Interviewer: The target is a DNA-binding MarR family transcriptional regulator, with this sequence: MMLEAGVEFFDLLVGVETALWNRVEGELLAADQVGLGTWMALRVLHRHGGGRRVRDLRAGLSITVGAASKLVDRLERDGLAVRRPHPDDRRSSLIVLTDAGERARTEGERLARRTLTAVLGDTTDVAAVTAALVRLQARLVSADEGALV

The starting minibinder is: MKINYKKVYKVLSNYGQKEQFLNNFEDKKKGLSEEEKEAVDKQKEKALEELQEILEDFEEEGIDPGAQDMKILVREVSSKYLKKAKKEIRELRS

Computed backbone of the complex, before any changes:
């Protein structure tokens, strides 16, 4: 019983995430903006003001350092971000948005927010699901930490 | 660079990304002329070439990407080349 409910939940979660991704992606592309994956990276890199580390990008997107590094390489190639030496940690770089990167981030935020508001509608349901997801995320982090001996 | 389709698609399939990747480009073709469809296919080929480069970099570095890594990277690459396809279609229509 619990196992079947868990599989159904997982199937629904995957389906809903994919549908939301495709809807926001479609709106961004229709407006000639960067795609959603690029926008999410720009959003993470912006949040602290000034530069961010590759490790912060990895944490923000739940990816490895290697994948975050590849993503930064792509942002640099596209003129959206640049690497700078980190003043306090020689093993890391700061990733700083260019003017183009900041403009793409700002417009992407406007469109993504508008799209999600239109699609999700009922803020009561969204708040309840969000609270449940926060608790599930915390349980998953605790389970991973408990597995480390 | 020559695309090793068998290898790239095998990796995408192993990470559960092949179907969504193919569907994204096929869905883009709906309602397009044959010339416009060819432009989409050209951009799909460029997306595959870039994905192959990323995979080769991981192999050379000895890095085994996780499922979330591949999901994010495949989506970002696909988005880039779907945007380029849109630009090419717009240019063909002007």
């Amino acid at each position: 019983m619990m196992l079947e409910a868990g599989v159904e939940f997982f199937d629904l979660l995957v389906g809903v995430e994919t549908a939301l991704w495709n809807r926001v992606e479609g709106e961004l592309l229709a407006a000639d903006q960067v795609g959603l994956g690029t926008w999410m990276a720009l959003r993470v890199l912006h949040r602290h003001g000034g530069g961010r580390r590759v490790r912060d990008l990895r944490a923000g997107l739940s990816i490895t350092v290697g994948a975050a590094s590849k993503l930064v390489d792509r942002l640099e190639r596209d003129g959206l971000a640049v690497r700078r030496p980190h003043p306090d940690d020689r093993r890391s770089s700061l990733i700083v948005l260019t003017d183009a990167g900041e403009r793409a981030r700002t417009e992407g935020e406007r469109l993504a927010r508008r799209t999600l508001t239109a699609v999700l509608g009922d803020t009561t349901d969204v708040a309840a699901v969000t609270a449940a997801l926060v608790r599930l995320q915390a349980r998953l982090v605790s389970a991973d930490e408990g597995a480390l001996v | 660079m020559k695309i090793n389709y068998k290898k790239v698609y095998k990796v995408l399939s192993n990470y559960g990304q092949k179907e969504q990747f193919l569907n994204n480009f096929e869905d883009k073709k709906k309602g397009l002329s044959e010339e416009e469809k060819e432009a989409v296919d050209k951009q799909k080929e460029k997306a595959l070439e870039e994905l192959q480069e990323i995979l080769e970099d991981f192999e050379e570095e000895g890095i085994d990407p996780g499922a979330q890594d591949m999901k994010i990277l495949v989506r970002e690459v696909s988005s880039k080349y779907l945007k380029k396809a849109k630009k090419e279609i717009r240019e063909l229509r002007s």

Designer: All structures and outcomes here are computed predictions, with no experimental confirmation.

Interviewer: Round one changes E to N at position 76 and V to Y at position 77, in the binder's fourth helix. What happens?

Designer: Predicted affinity falls sharply. E76 hydrogen-bonds to the target's T38 and forms a salt bridge with its R74, which binder V77 also touches. The variant has no reliable placement on the target. Losing the charge or adding a bulky ring could be responsible, and the starting design remains the running best.

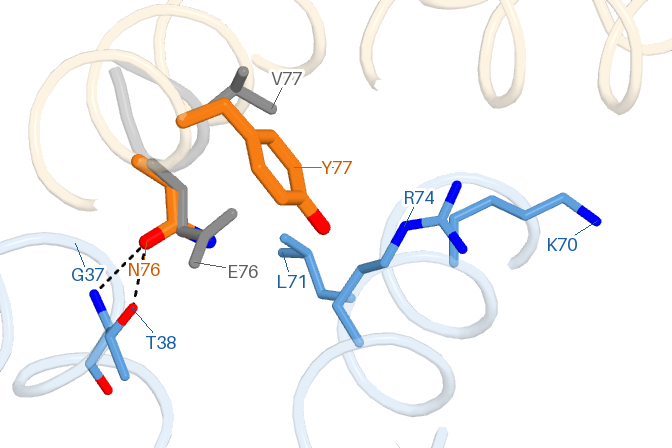
E to N at position 76 and V to Y at position 77, with old side chains gray, new ones orange, and target G37, T38, K70, L71 and R74 blue. In every panel, a dashed line is a polar contact in that particular model; the text follows the consensus of the predictions, so the two can differ.

Interviewer: In the same helix, what about R to P at position 75 with K to L at position 80?

Designer: Predicted binding is about the same, so neither is kept. Proline gives up arginine's salt bridge to target E17 and most of its contact with target W21, which binder I72 now meets. Leucine removes a positive charge near the target's R74 and R77, so reduced repulsion may offset the loss.

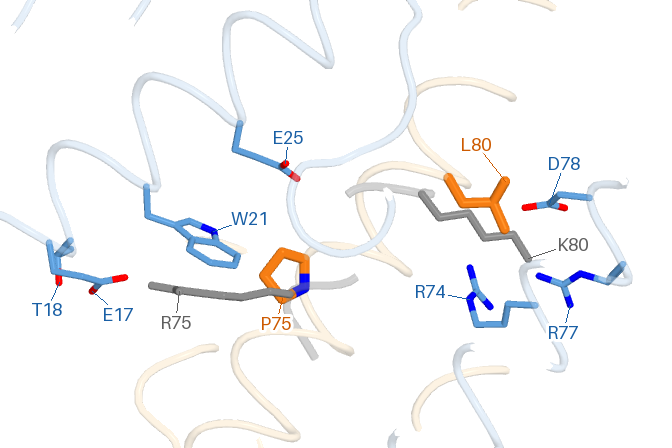
R to P at position 75 and K to L at position 80, with target E17, W21, R74 and R77.

Interviewer: Round three pairs I to F at binder position 63, in a loop, with D to P at position 69, in helix four.

Designer: The modelled interface deteriorates badly, and both are dropped. Binder I63 only grazes target G66, but D69 lies against the target's I63, T64 and A67, hydrogen-bonding to T64's side chain and backbone. Proline cannot make those bonds, a plausible cause, though the variant's placement is uncertain and phenylalanine may contribute.

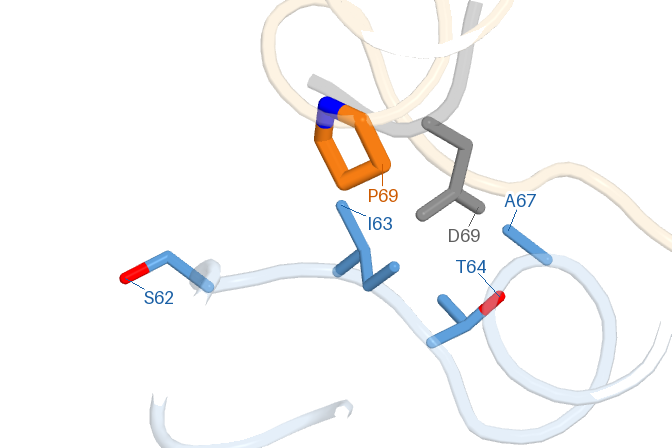
D to P at position 69, laid onto the earlier design's pose beside target S62, I63, T64 and A67.

Interviewer: And R to Y at position 75 alone?

Designer: Predicted binding is far weaker, so arginine stays. Tyrosine cannot form the salt bridge to target E17, and no dependable arrangement emerges. Yet the variant with proline here loses that bridge too and holds level, so the contacts don't fully explain this.

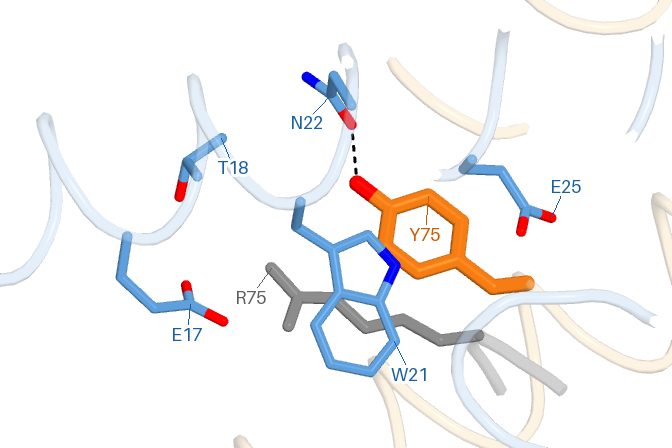
R to Y at position 75, with target E17, W21, N22 and E25.

Interviewer: What does S to H at position 79 do, one helical turn along?

Designer: Predicted affinity rises, and H79 joins the running best. Serine offers just a hydrogen bond to target E25. Histidine keeps it, nestles against the target's L28, L29, V34 and G35, and hydrogen-bonds to the backbone of Q33 and G35. The larger polar ring seems to suit this junction of helix and loop. Elsewhere, binder D57 gains a salt bridge to target K70, while binder Q68, I72 and L73 give up contacts.

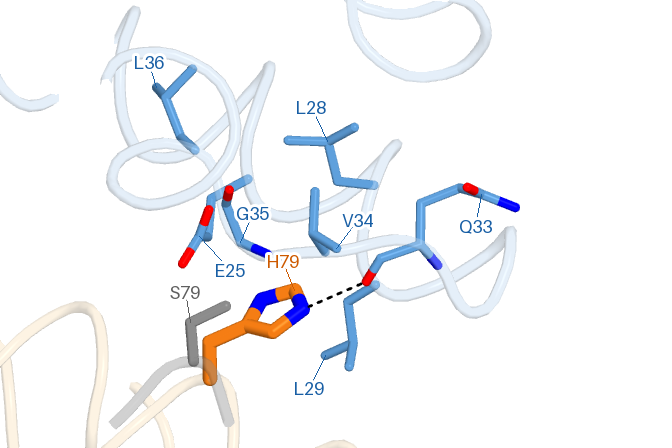
S to H at position 79, with target E25, L28, L29, Q33, V34 and G35.

Interviewer: On that design, round six combines R to Y at position 75 with K to L at position 86, farther along helix four.

Designer: The modelled interface improves, and both carry forward. Y75 trades the bridge to target E17 for packing against the target's W21 and E25 and a hydrogen bond to its N22. L86 rests on target L29, replacing lysine's bonds to the target backbone and salt bridge to target D32. Since tyrosine fares so poorly in round four, its value apparently depends on its surroundings, perhaps H79. This round alone cannot divide the credit.

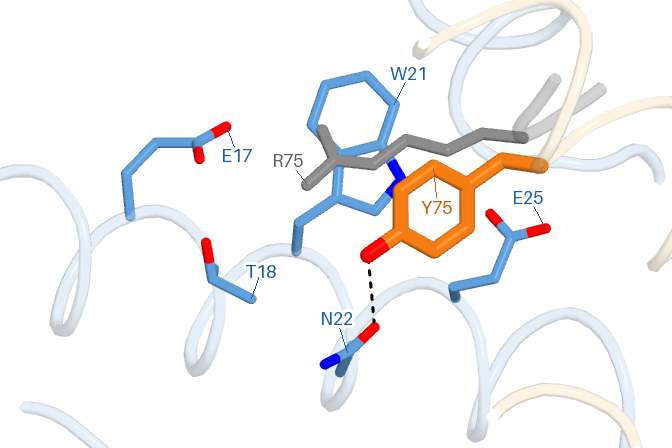
R to Y at position 75, beside target E17, T18, W21, N22 and E25.

Interviewer: How about E to Y at position 61, in the binder's third helix?

Designer: Predicted affinity falls steeply, so E61 stays. Glutamate forms a salt bridge with target K70, whereas tyrosine finds no consistent partner. That suggests the charge pairing matters, even with binder D57 also near that lysine.

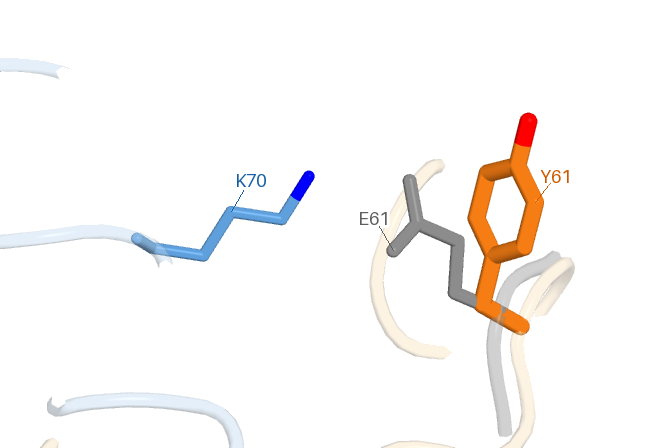
E to Y at position 61, with target K70.

Interviewer: What comes of G to N at position 66, in the binder loop before helix four?

Designer: Predicted binding is stronger, making this the running best. Glycine scarcely reaches target T64. Asparagine sits against it and hydrogen-bonds to the backbone of target S62, so a small polar side chain probably helps secure one loop against the other.

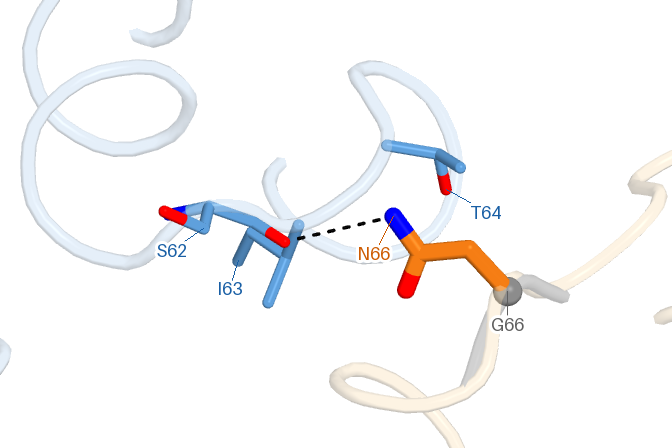
G to N at position 66, with target S62, I63 and T64.

Interviewer: Round nine makes the reverse substitution of L to K at position 86.

Designer: Predicted affinity holds steady, and L86 is retained. Lysine still touches target L29, and regains hydrogen bonds to the backbone of the target's L29 and A30 and a salt bridge to its D32. Binder R90 also pairs with D32, in place of binder K83. With either residue acceptable here, Y75 looks the likelier source of the gain in round six.

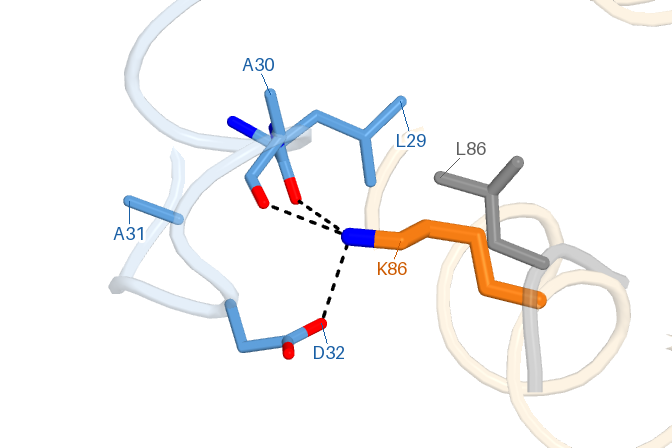
L to K at position 86, with target L29, A30, A31 and D32.

Interviewer: What about Q to G at position 68 together with L to P at position 82?

Designer: The modelled interface deteriorates severely, and neither is kept. Q68 lies against the target's S62 and I63, and L82 against its L29, but the variant cannot be placed with confidence. Both positions are in helix four, and glycine and proline tend to destabilize helices, so the damage may go beyond lost packing. Their separate effects are unknown.

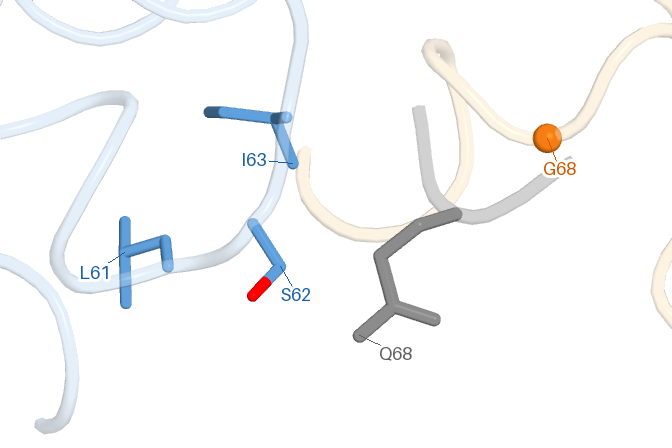
Q to G at position 68, with target L61, S62 and I63.

Interviewer: Over in the binder's second helix, what does K to F at position 28 do?

Designer: Predicted binding is essentially unchanged, and K28 stays. Both side chains touch target L29, but with phenylalanine present, binder L86 loses its contact there. The ring may merely redistribute packing around that leucine.

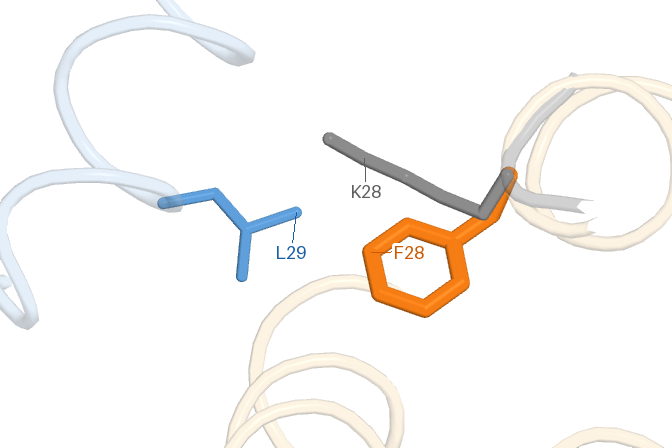
K to F at position 28, with target L29.

Interviewer: And K to F at position 83, in helix four?

Designer: Predicted affinity falls, so the running best stands. K83 lies along the target's L29 and D32 and forms a salt bridge with the latter. Phenylalanine still touches D32 but loses both the bridge and the L29 contact. Binder R90 picks up a bridge to D32, apparently without making up the difference.

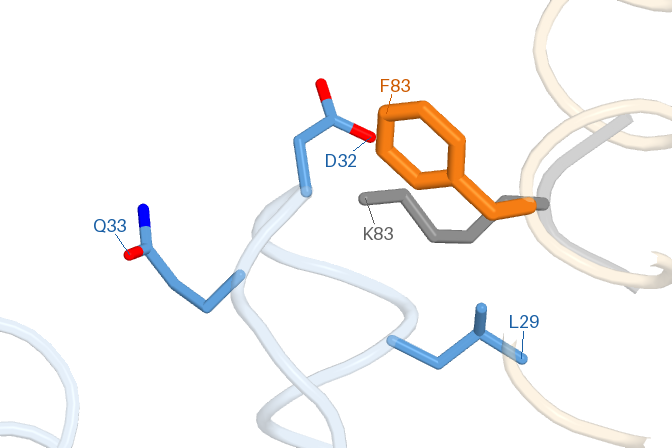
K to F at position 83, with target L29, D32 and Q33.

Interviewer: Round thirteen is Y to K at position 75.

Designer: Predicted binding is weaker, and Y75 remains. Lysine keeps contact with target W21 but lacks tyrosine's packing against the target's N22 and E25 and its hydrogen bond to N22. Binder K28 also leaves target L29. In this setting, a ring with a polar tip seems to cover the patch better than a flexible, charged chain.

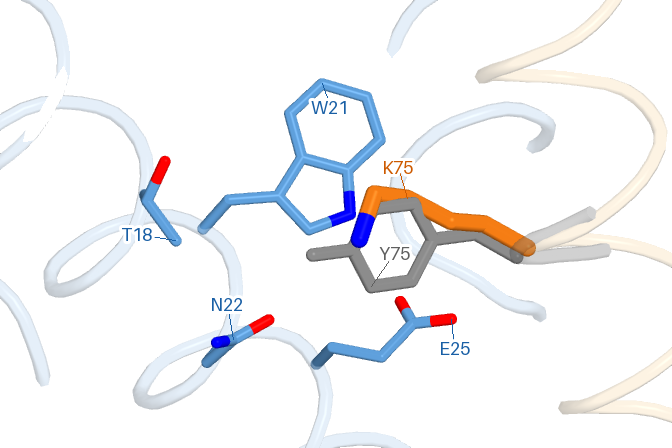
Y to K at position 75, with target T18, W21, N22 and E25.

Interviewer: Back in the binder loop, how does D to N at position 64 fare?

Designer: The modelled interface stays much the same, so D64 is retained. Either residue only brushes target T64, which may be why removing the charge matters little.

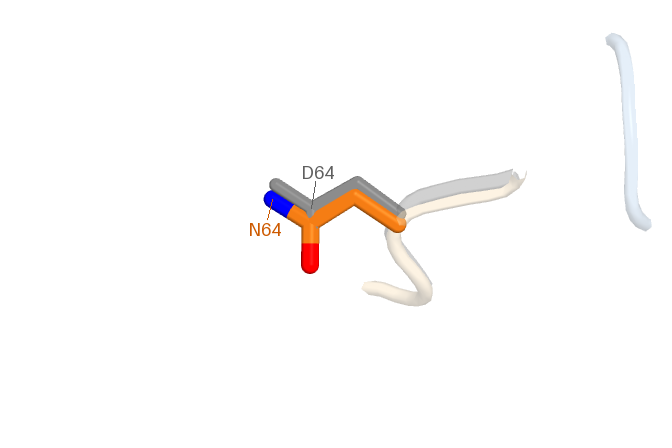
D to N at position 64, with no target residue close enough to be drawn.

Interviewer: What about D to Q at position 64 with K to L at position 83?

Designer: Predicted affinity hardly moves, and neither is adopted. Q64 again just skims target T64. L83 loses the salt bridge but, unlike phenylalanine, keeps contact with both L29 and D32 on the target. That suggests fit matters more than charge at position 83, although the paired substitution leaves some doubt.

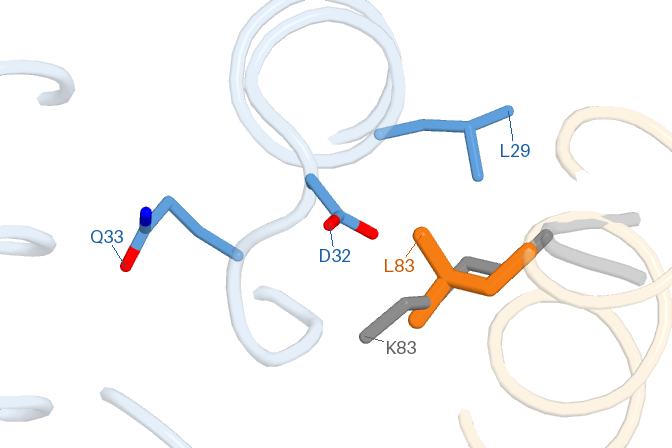
K to L at position 83, with target L29, D32 and Q33.

Interviewer: Which design is best overall?

Designer: The one from round eight, whose predicted binding is far stronger than the starting design's, with a confidently modelled interface. It carries G to N at position 66, R to Y at position 75, S to H at position 79 and K to L at position 86.

Its sequence is: MKINYKKVYKVLSNYGQKEQFLNNFEDKKKGLSEEEKEAVDKQKEKALEELQEILEDFEEEGIDPNAQDMKILVYEVSHKYLKKALKEIRELRS

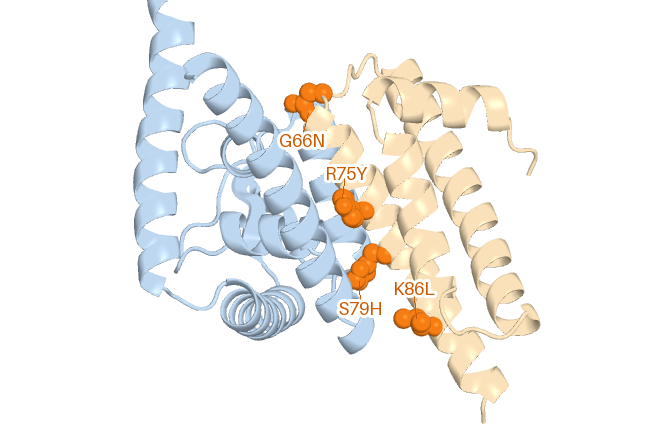
The whole final complex, with the target pale blue, the binder pale orange and side chains that differ from the start as orange spheres.

Interviewer: So what does this target want from a binder?

Designer: The predictions favor an interface carried by helix four, with side chains that both pack and hydrogen-bond. That means histidine at 79 against the target's stretch from E25 to G35 and, with H79 present, tyrosine at 75 against target W21 and N22. In the preceding loop, they favor asparagine at 66 reaching the backbone of target S62.

They also favor keeping the binder's acidic residues: E61 for target K70 and, less certainly because they change only in paired substitutions, D69 for target T64 and E76 for target T38 and R74. Near target L29, lysine or leucine serves at binder positions 83 and 86, while position 64 tolerates neutral polar replacements.

The changes to avoid are tyrosine at 61, phenylalanine at 83, and tyrosine at 75 on its own in the starting design. The pairs that put asparagine at 76 or proline at 69 or 82 also bring large predicted losses.